# Nanobody mutations at the surface of a HicA-family toxin

The nanobody covers a surface of the target, an addiction module toxin of the HicA family, that is part sheet and part helix. Its CDR2 lies across the strands, its framework reaches an adjoining loop, and its CDR3 extends along the helix. Nothing here is measured: structures and outcomes alike are computed predictions.

Target sequence: MPKLKRISGEEAIKRLEKLGFKQIRRRGSHVVLKKQTSEGEIGCVVPLHKELAIGALRGILKQAKLTVEEFSKV

Starting nanobody: QVQLQESGGGLVQAGSSLRLACAATGSTASIVEIGWYRQAPGKQRGMVAIILSGDVALYADSVKGRFTISRDNAKNTVYLQMNSLKPEDTATYYCHALSFDFDSDDEDDYDYWGQGTQVTVSS

Predicted starting complex, target first:
């Protein structure tokens, strides 16, 4: 069963920051985040919706190379 | 539907440059990430360079400073300028696009891959 809950874009950003991502650009209604790893840069784009659709959140986690489990723990 | 067509691969000597191009056609407005991955024989496919949200470039550490990704919006084309090529850059290079509409409740996302272009760097 999926463990993802609908959360706001702001909450998703806070969790991503706890996982080592930094906000590097705000573009109107979207925020771009980046994390430096030992192999290179990874990043994702988060819309500032009051509630993210589950599909959008899955796409964000795919970009960020995070599992649902890793994201849900924070 | 998004179609990706790569070009620009070839055989070059170490220290040379190549420019790869990836032309995107179809429903390109939903593309949130586009760029280049590569796979050498016996290795996993790995990210080389990507553009997020149209203008933020990210790179693998192994290519940073040597490779530059750019976009020509008029041609719907993404380029990879590869300078100071090394034998370890030898791989099949794939264009990849990730498409989803995160501004709506649509939960679909799509990965699109090109057919690949071979880059071979001899010493």
């Amino acid at each position: 069963m999926p463990k993802l809950k609908r959360i706001s874009g702001e909450e998703a950003i806070k969790r991503l920051e706890k996982l080592g991502f930094k906000q590097i650009r705000r573009r109107g209604s979207h925020v771009v985040l980046k994390k430096q790893t030992s192999e290179g840069e990874i990043g994702c784009v988060v819309p500032l919706h009051k509630e993210l659709a589950i599909g959008a959140l899955r796409g964000i986690l795919k970009q960020a190379k995070l599992t649902v489990e890793e994201f849900s723990k924070v | 539907q998004v179609q990706l067509q790569e070009s620009g691969g070839g055989l070059v000597q170490a220290g040379s440059s190549l420019r790869l191009a990836c032309a995107a056609t179809g429903s390109t407005a939903s593309i949130v990430e586009i760029g280049w991955y590569r796979q050498a024989p016996g290795k996993q496919r790995g990210m080389v360079a990507i553009i997020l949200s149209g203008d933020v470039a990210l790179y693998a550490d192994s290519v940073k400073g040597r490779f530059t990704i750019s976009r020509d919006n008029a041609k719907n084309t993404v380029y990879l300028q590869m300078n100071s090529l090394k034998p370890e850059d030898t791989a099949t290079y794939y264009c990849h696009a990730l498409s989803f509409d995160f501004d709506s409740d649509d939960e679909d996302d799509y990965d699109y891959w090109g057919q690949g272009t071979q880059v071979t760097v001899s010493s």

Numbering runs sequentially along each chain, without an antibody scheme. Each step makes one mutation in the parent sequence, meaning the best design so far.

## Threonine in place of Asp105

The variant with threonine in place of Asp105 is predicted to engage the target less strongly than the parent sequence, and is dropped. The CDR3 aspartate only grazes target Arg6 and Ala53, while threonine makes no lasting contact and the binder docks differently. Losing a negative charge near the arginine may be responsible.

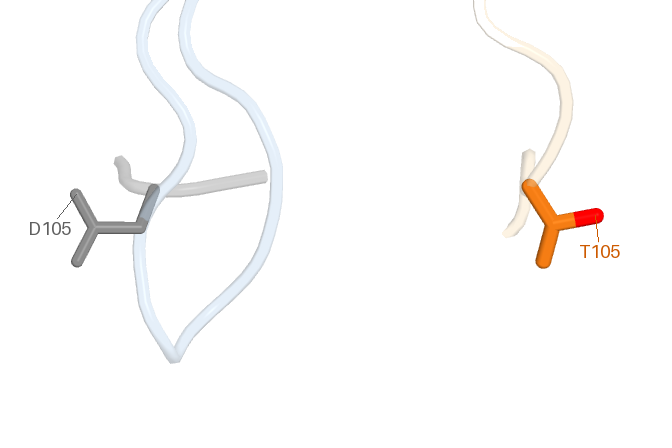
Threonine (new, orange) in place of Asp105 (old, gray), with the old binder laid onto the new pose and no target residue, blue in other close-ups, near enough to draw. Here and below, any dashes link polar atoms that lie close in one sampled model; the text counts only contacts that most of the models share.

## Serine in place of Phe100

Serine in place of Phe100 gives what is expected to be a far poorer binder, so phenylalanine stays. Its ring reaches from CDR3 to Ala56 and Gly59 of the target helix, whereas the serine variant cannot be placed reliably. Such small target residues probably leave room that a large nonpolar side chain fills well.

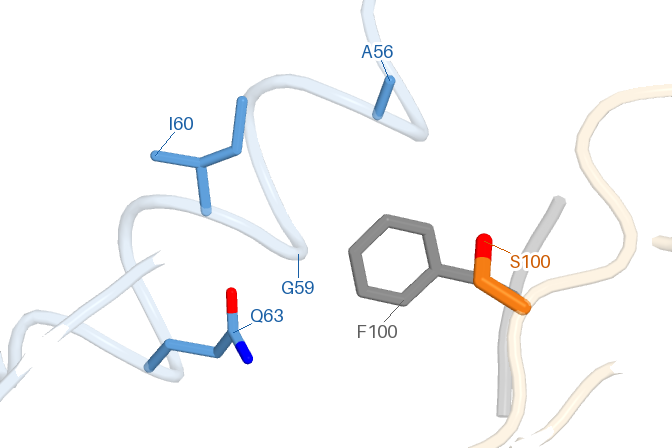
Serine in place of Phe100, laid onto the earlier pose beside target Ala56, Gly59, Ile60 and Gln63.

## Asparagine in place of Ser104

Predicted binding deteriorates with asparagine in place of Ser104, and serine is retained. This CDR3 residue brushes target Ala53, and asparagine extends the faint contact to Gly55 and Ala56. Contacts this light do not explain the loss.

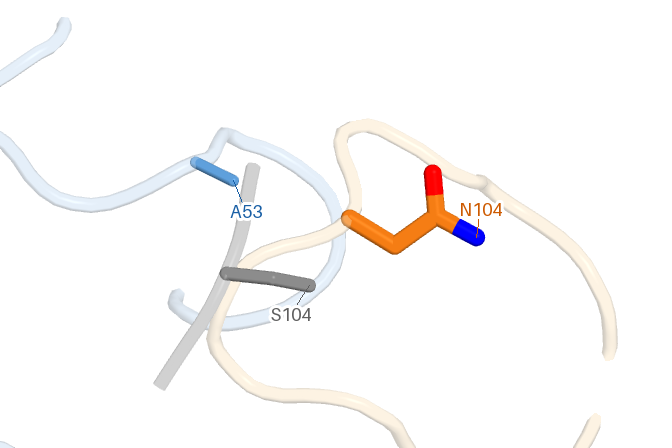
Asparagine in place of Ser104 near target Ala53, with the old binder laid onto the new pose.

## Aspartate in place of Glu33

With aspartate in place of Glu33, the modelled binder engages the target more strongly, and it becomes the parent sequence. Both acids hydrogen-bond from CDR1 to target Gln63, but CDR3 contacts shift. Binder Phe102 exchanges target Ala56 for Ile60, binder Glu107 gains packing against target Ile54 and Arg58, and binder Leu98 leaves target Gln63. Making the same bond with a shorter side chain may let the neighbouring loop settle differently.

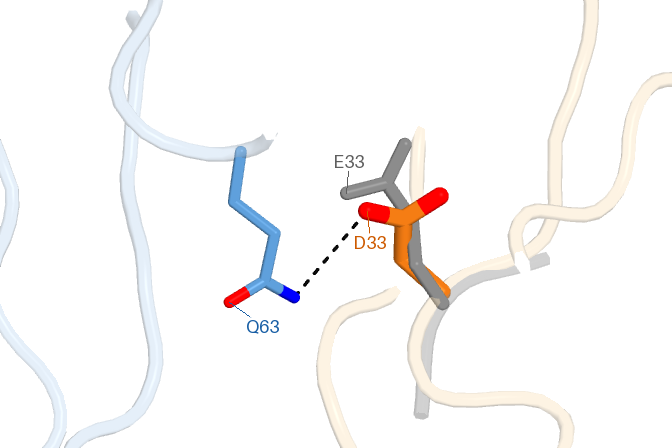
Aspartate in place of Glu33, beside target Gln63.

## Valine in place of Asp106

Valine in place of Asp106 yields a much poorer predicted binder and is discarded. Either CDR3 residue merely skims target Gly55, so direct contacts offer no explanation. Elsewhere, binder Asp61 loses its hydrogen bond to target Gln36 and its packing against Gly40, and binder Phe100 loses target Gln63. The aspartate may help shape the loop, with effects across the interface.

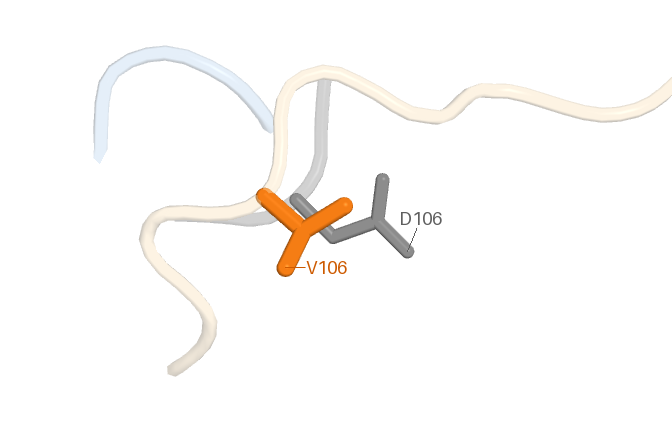
Valine in place of Asp106, with no target residue close enough to draw.

## Glycine in place of Leu52

Computed binding deteriorates sharply with glycine in place of Leu52, so the parent sequence stands. The CDR2 leucine rests on the target strand at Gly43, Cys44 and Val45, and without it no dependable docking emerges. Glycine removes nonpolar bulk and loosens the backbone, and either could matter.

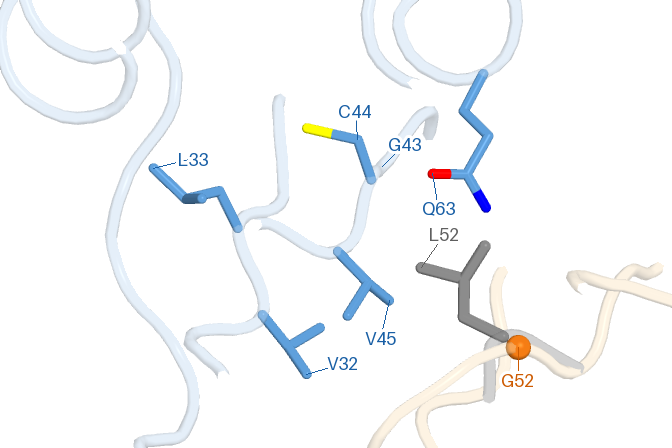
Glycine in place of Leu52, laid onto the earlier pose near target Val32, Gly43, Cys44 and Val45.

## Phenylalanine in place of Gly54

The variant with phenylalanine in place of Gly54 is predicted to hold the target more strongly and is carried forward. Glycine has no persistent contact at this CDR2 position. Phenylalanine lies against target Arg27, His30 and Val32 and makes a backbone hydrogen bond to Arg25, so the ring plausibly helps by covering more of the sheet.

Other contacts appear too. Binder Tyr37 hydrogen-bonds to target Lys65, binder Leu98 returns to target Gln63, and the backbone of binder Ser104 bonds to that of target Gly55.

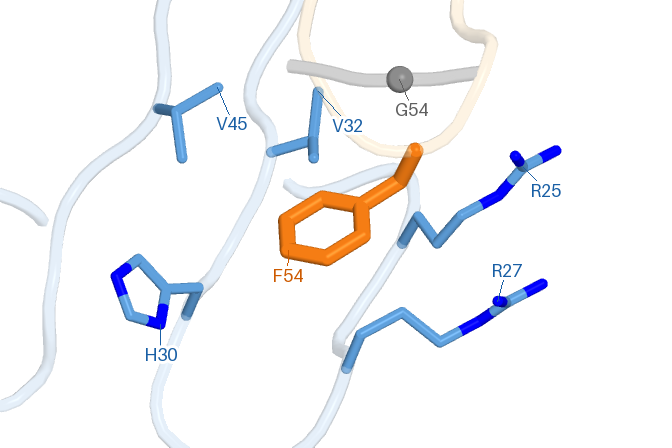
Phenylalanine in place of Gly54, among target Arg25, Arg27, His30, Val32 and Val45.

## Phenylalanine in place of Tyr59

Phenylalanine in place of Tyr59 gives a binder expected to be on par with the parent sequence, which is kept. Both CDR2 residues hydrogen-bond to target Glu41 through the backbone, suggesting that the tyrosine hydroxyl contributes little.

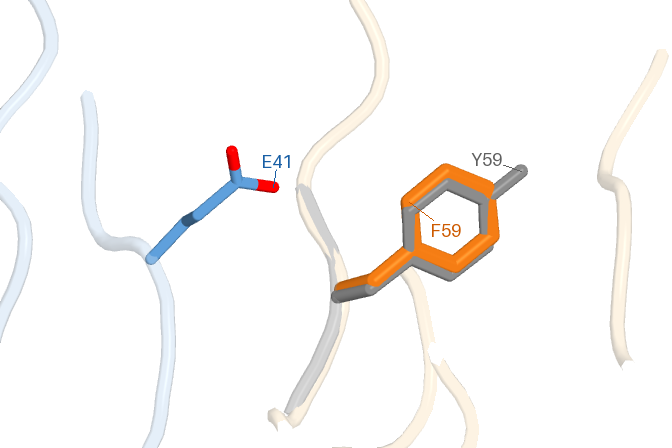
Phenylalanine in place of Tyr59, beside target Glu41.

## Aspartate in place of Glu107

Modelled binding remains comparable with aspartate in place of Glu107, and the mutation is not adopted. The CDR3 glutamate lies against target Ile54 and Arg58, with a backbone hydrogen bond to the arginine. Aspartate gives up that bond and the isoleucine contact, but stays against the arginine and forms a salt bridge with it. Binder Asp103 also gains a hydrogen bond to target His49, and binder Asp105 meets target Ala53. The gains and losses appear to balance.

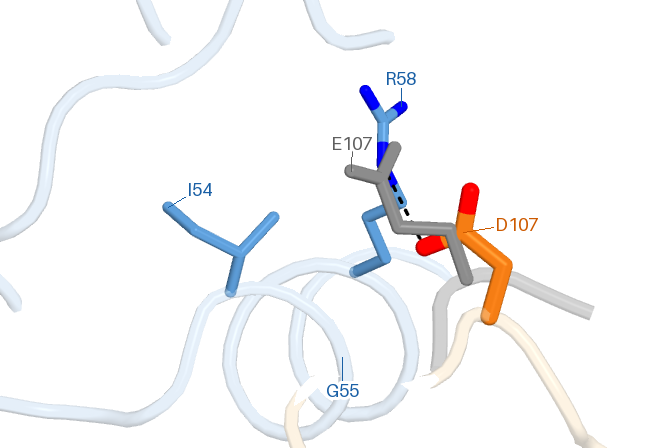
Aspartate in place of Glu107, near target Ile54, Gly55 and Arg58.

## Leucine in place of Ser53

With leucine in place of Ser53, the binder is computed to engage the target more strongly, making it the new parent sequence. Serine in this CDR2 position hardly reaches target Val32 and Val45, whereas leucine packs against Val45. Binder Phe102 meanwhile trades target Ile60 for His30. Pairing an aliphatic side chain with the valine is a likely source of the gain.

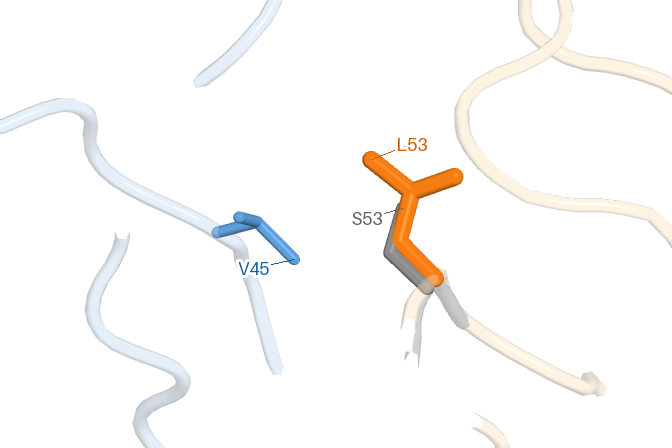
Leucine in place of Ser53, beside target Val45.

## Glycine in place of Phe54

Glycine in place of Phe54, a return to the starting residue, makes a poorer predicted binder, so phenylalanine remains. The backbone hydrogen bond to target Arg25 survives, but packing against Arg27 and His30 disappears. Binder Tyr37 loses its bond to target Lys65, and at target Lys62 a salt bridge from binder Asp109 appears as packing by binder Tyr110 is lost. Because the backbone bond persists, the advantage at position 54 probably comes from the ring.

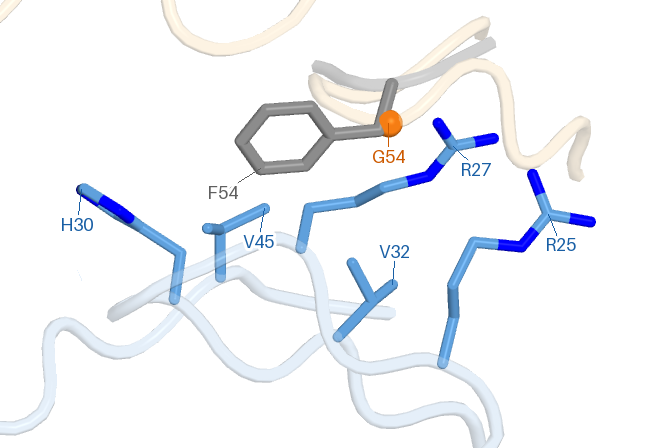
Glycine in place of Phe54, with target Arg25, Arg27, His30, Val32 and Val45.

## Tyrosine in place of Leu53

Predicted binding weakens with tyrosine in place of Leu53, and leucine is kept. Both rest against target Val45, so the contacts do not distinguish them. Since serine also fares worse than leucine, the site may prefer a nonpolar side chain of moderate size.

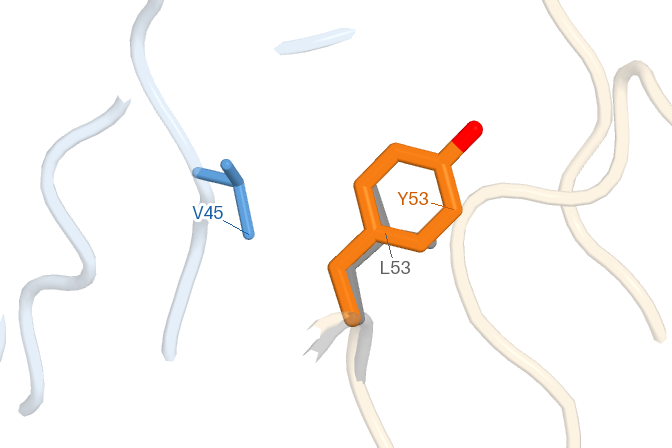
Tyrosine in place of Leu53, beside target Val45.

## Lysine in place of Leu58

The variant with lysine in place of Leu58 is expected to engage the target far less strongly and is set aside. The CDR2 leucine nestles against target Lys34, Glu41, Ile42 and Gly43, while the lysine variant has no trustworthy placement. Although a target glutamate is nearby, losing branched nonpolar packing and bringing a positive charge toward target Lys34 probably outweigh any attraction.

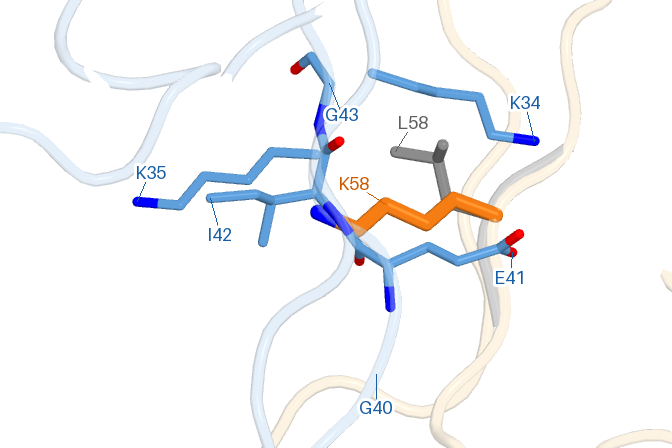
Lysine in place of Leu58, laid onto the earlier pose near target Lys34, Glu41, Ile42 and Gly43.

## Isoleucine in place of Val56

Isoleucine in place of Val56 produces a binder predicted to match the parent sequence, so valine stays. The CDR2 valine contacts target Ile24, Arg25 and Val32. Isoleucine keeps Arg25 and Val32, while binder Phe54 loses its backbone bond to target Arg25. The extra carbon seems tolerated but brings no benefit.

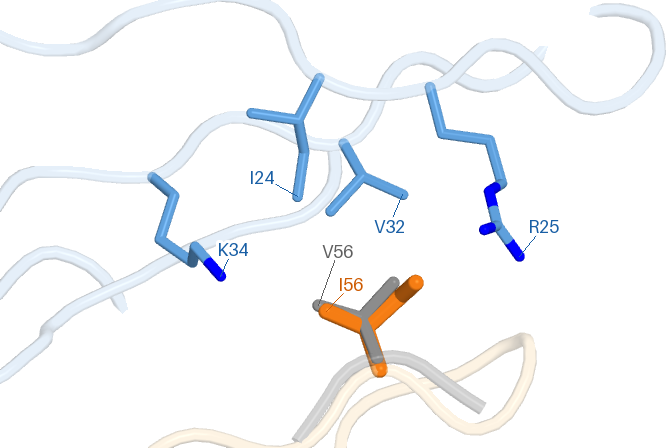
Isoleucine in place of Val56, among target Ile24, Arg25, Val32 and Lys34.

## Tryptophan in place of Asp105

Computed binding deteriorates greatly with tryptophan in place of Asp105, and the mutation is rejected. In the current parent sequence, the aspartate forms a salt bridge with target Arg6 and a hydrogen bond to the backbone of target Ile54. Tryptophan replaces these with packing along target Glu51, Leu52, Ala53 and Ile54. Together with the threonine result, this suggests that the carboxylate matters more here than added surface.

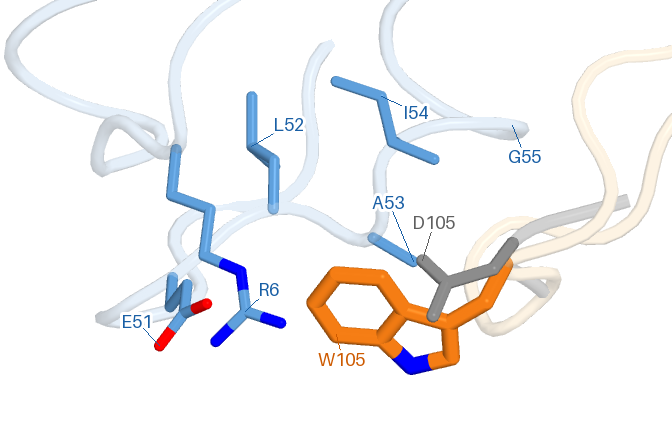
Tryptophan in place of Asp105, near target Arg6 and the target stretch from Glu51 to Gly55.

## Phenylalanine in place of Leu52

With phenylalanine in place of Leu52, the modelled binder engages the target less strongly, and leucine is retained. Leucine now sits on target Gly43 and Val45, and the ring adds Cys44 and Gln63. However, binder Leu53 loses target Val45, and binder Leu58 loses target Gly43. The ring may displace its neighbours, offering too much bulk where glycine offers too little.

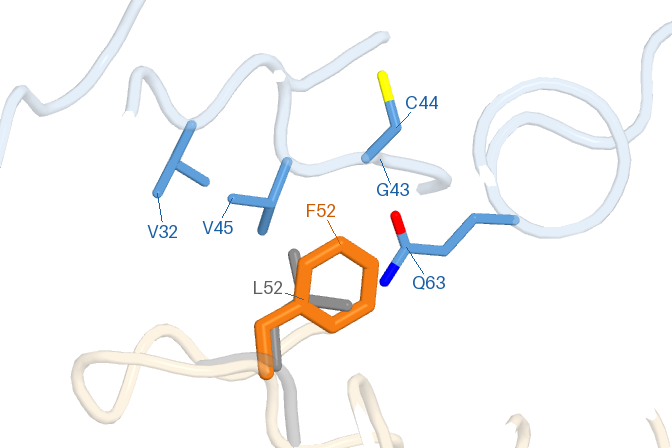
Phenylalanine in place of Leu52, among target Val32, Gly43, Cys44, Val45 and Gln63.

## Asp33, Leu53 and Phe54 together

The best design has aspartate in place of Glu33, leucine in place of Ser53 and phenylalanine in place of Gly54. It is predicted to bind far better than the starting nanobody, and its interface is modelled with confidence.

Final nanobody: QVQLQESGGGLVQAGSSLRLACAATGSTASIVDIGWYRQAPGKQRGMVAIILLFDVALYADSVKGRFTISRDNAKNTVYLQMNSLKPEDTATYYCHALSFDFDSDDEDDYDYWGQGTQVTVSS

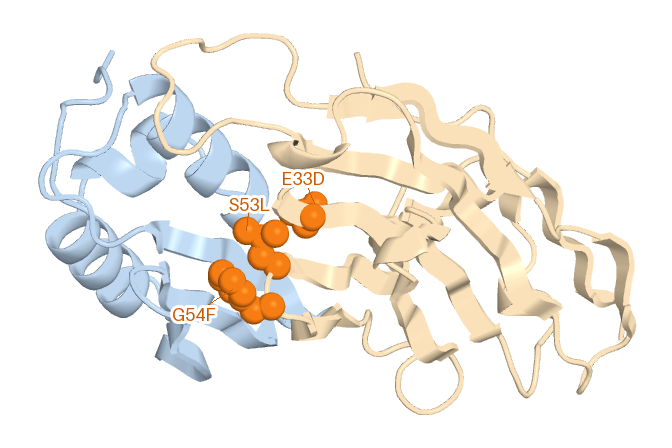
The whole final complex, with the target pale blue, the binder pale orange and the side chains that differ from the start as orange spheres.

## What this target wants from a binder

Against the target's strands, the predictions favor a closely fitted, nonpolar CDR2. That means leucine at binder positions 52, 53 and 58, and phenylalanine at 54 to cover target Arg27 and His30. Against the helix, they favor phenylalanine at binder position 100 and aspartate over glutamate at 33, facing target Gln63. They also favor keeping binder Asp105 near target Arg6, flanked by binder Ser104 and Asp106, even where these residues seem to make little contact.

Conservative exchanges at binder positions 56, 59 and 107 make little predicted difference. The mutations most worth avoiding strip bulk from position 52 or 100, put lysine at 58, or replace the acids at 105 and 106 with hydrophobic residues. The aromatic residues tried at 52 and 53 also fall short of leucine, so the predictions favor side chains sized to their sites over those that simply touch more of the target.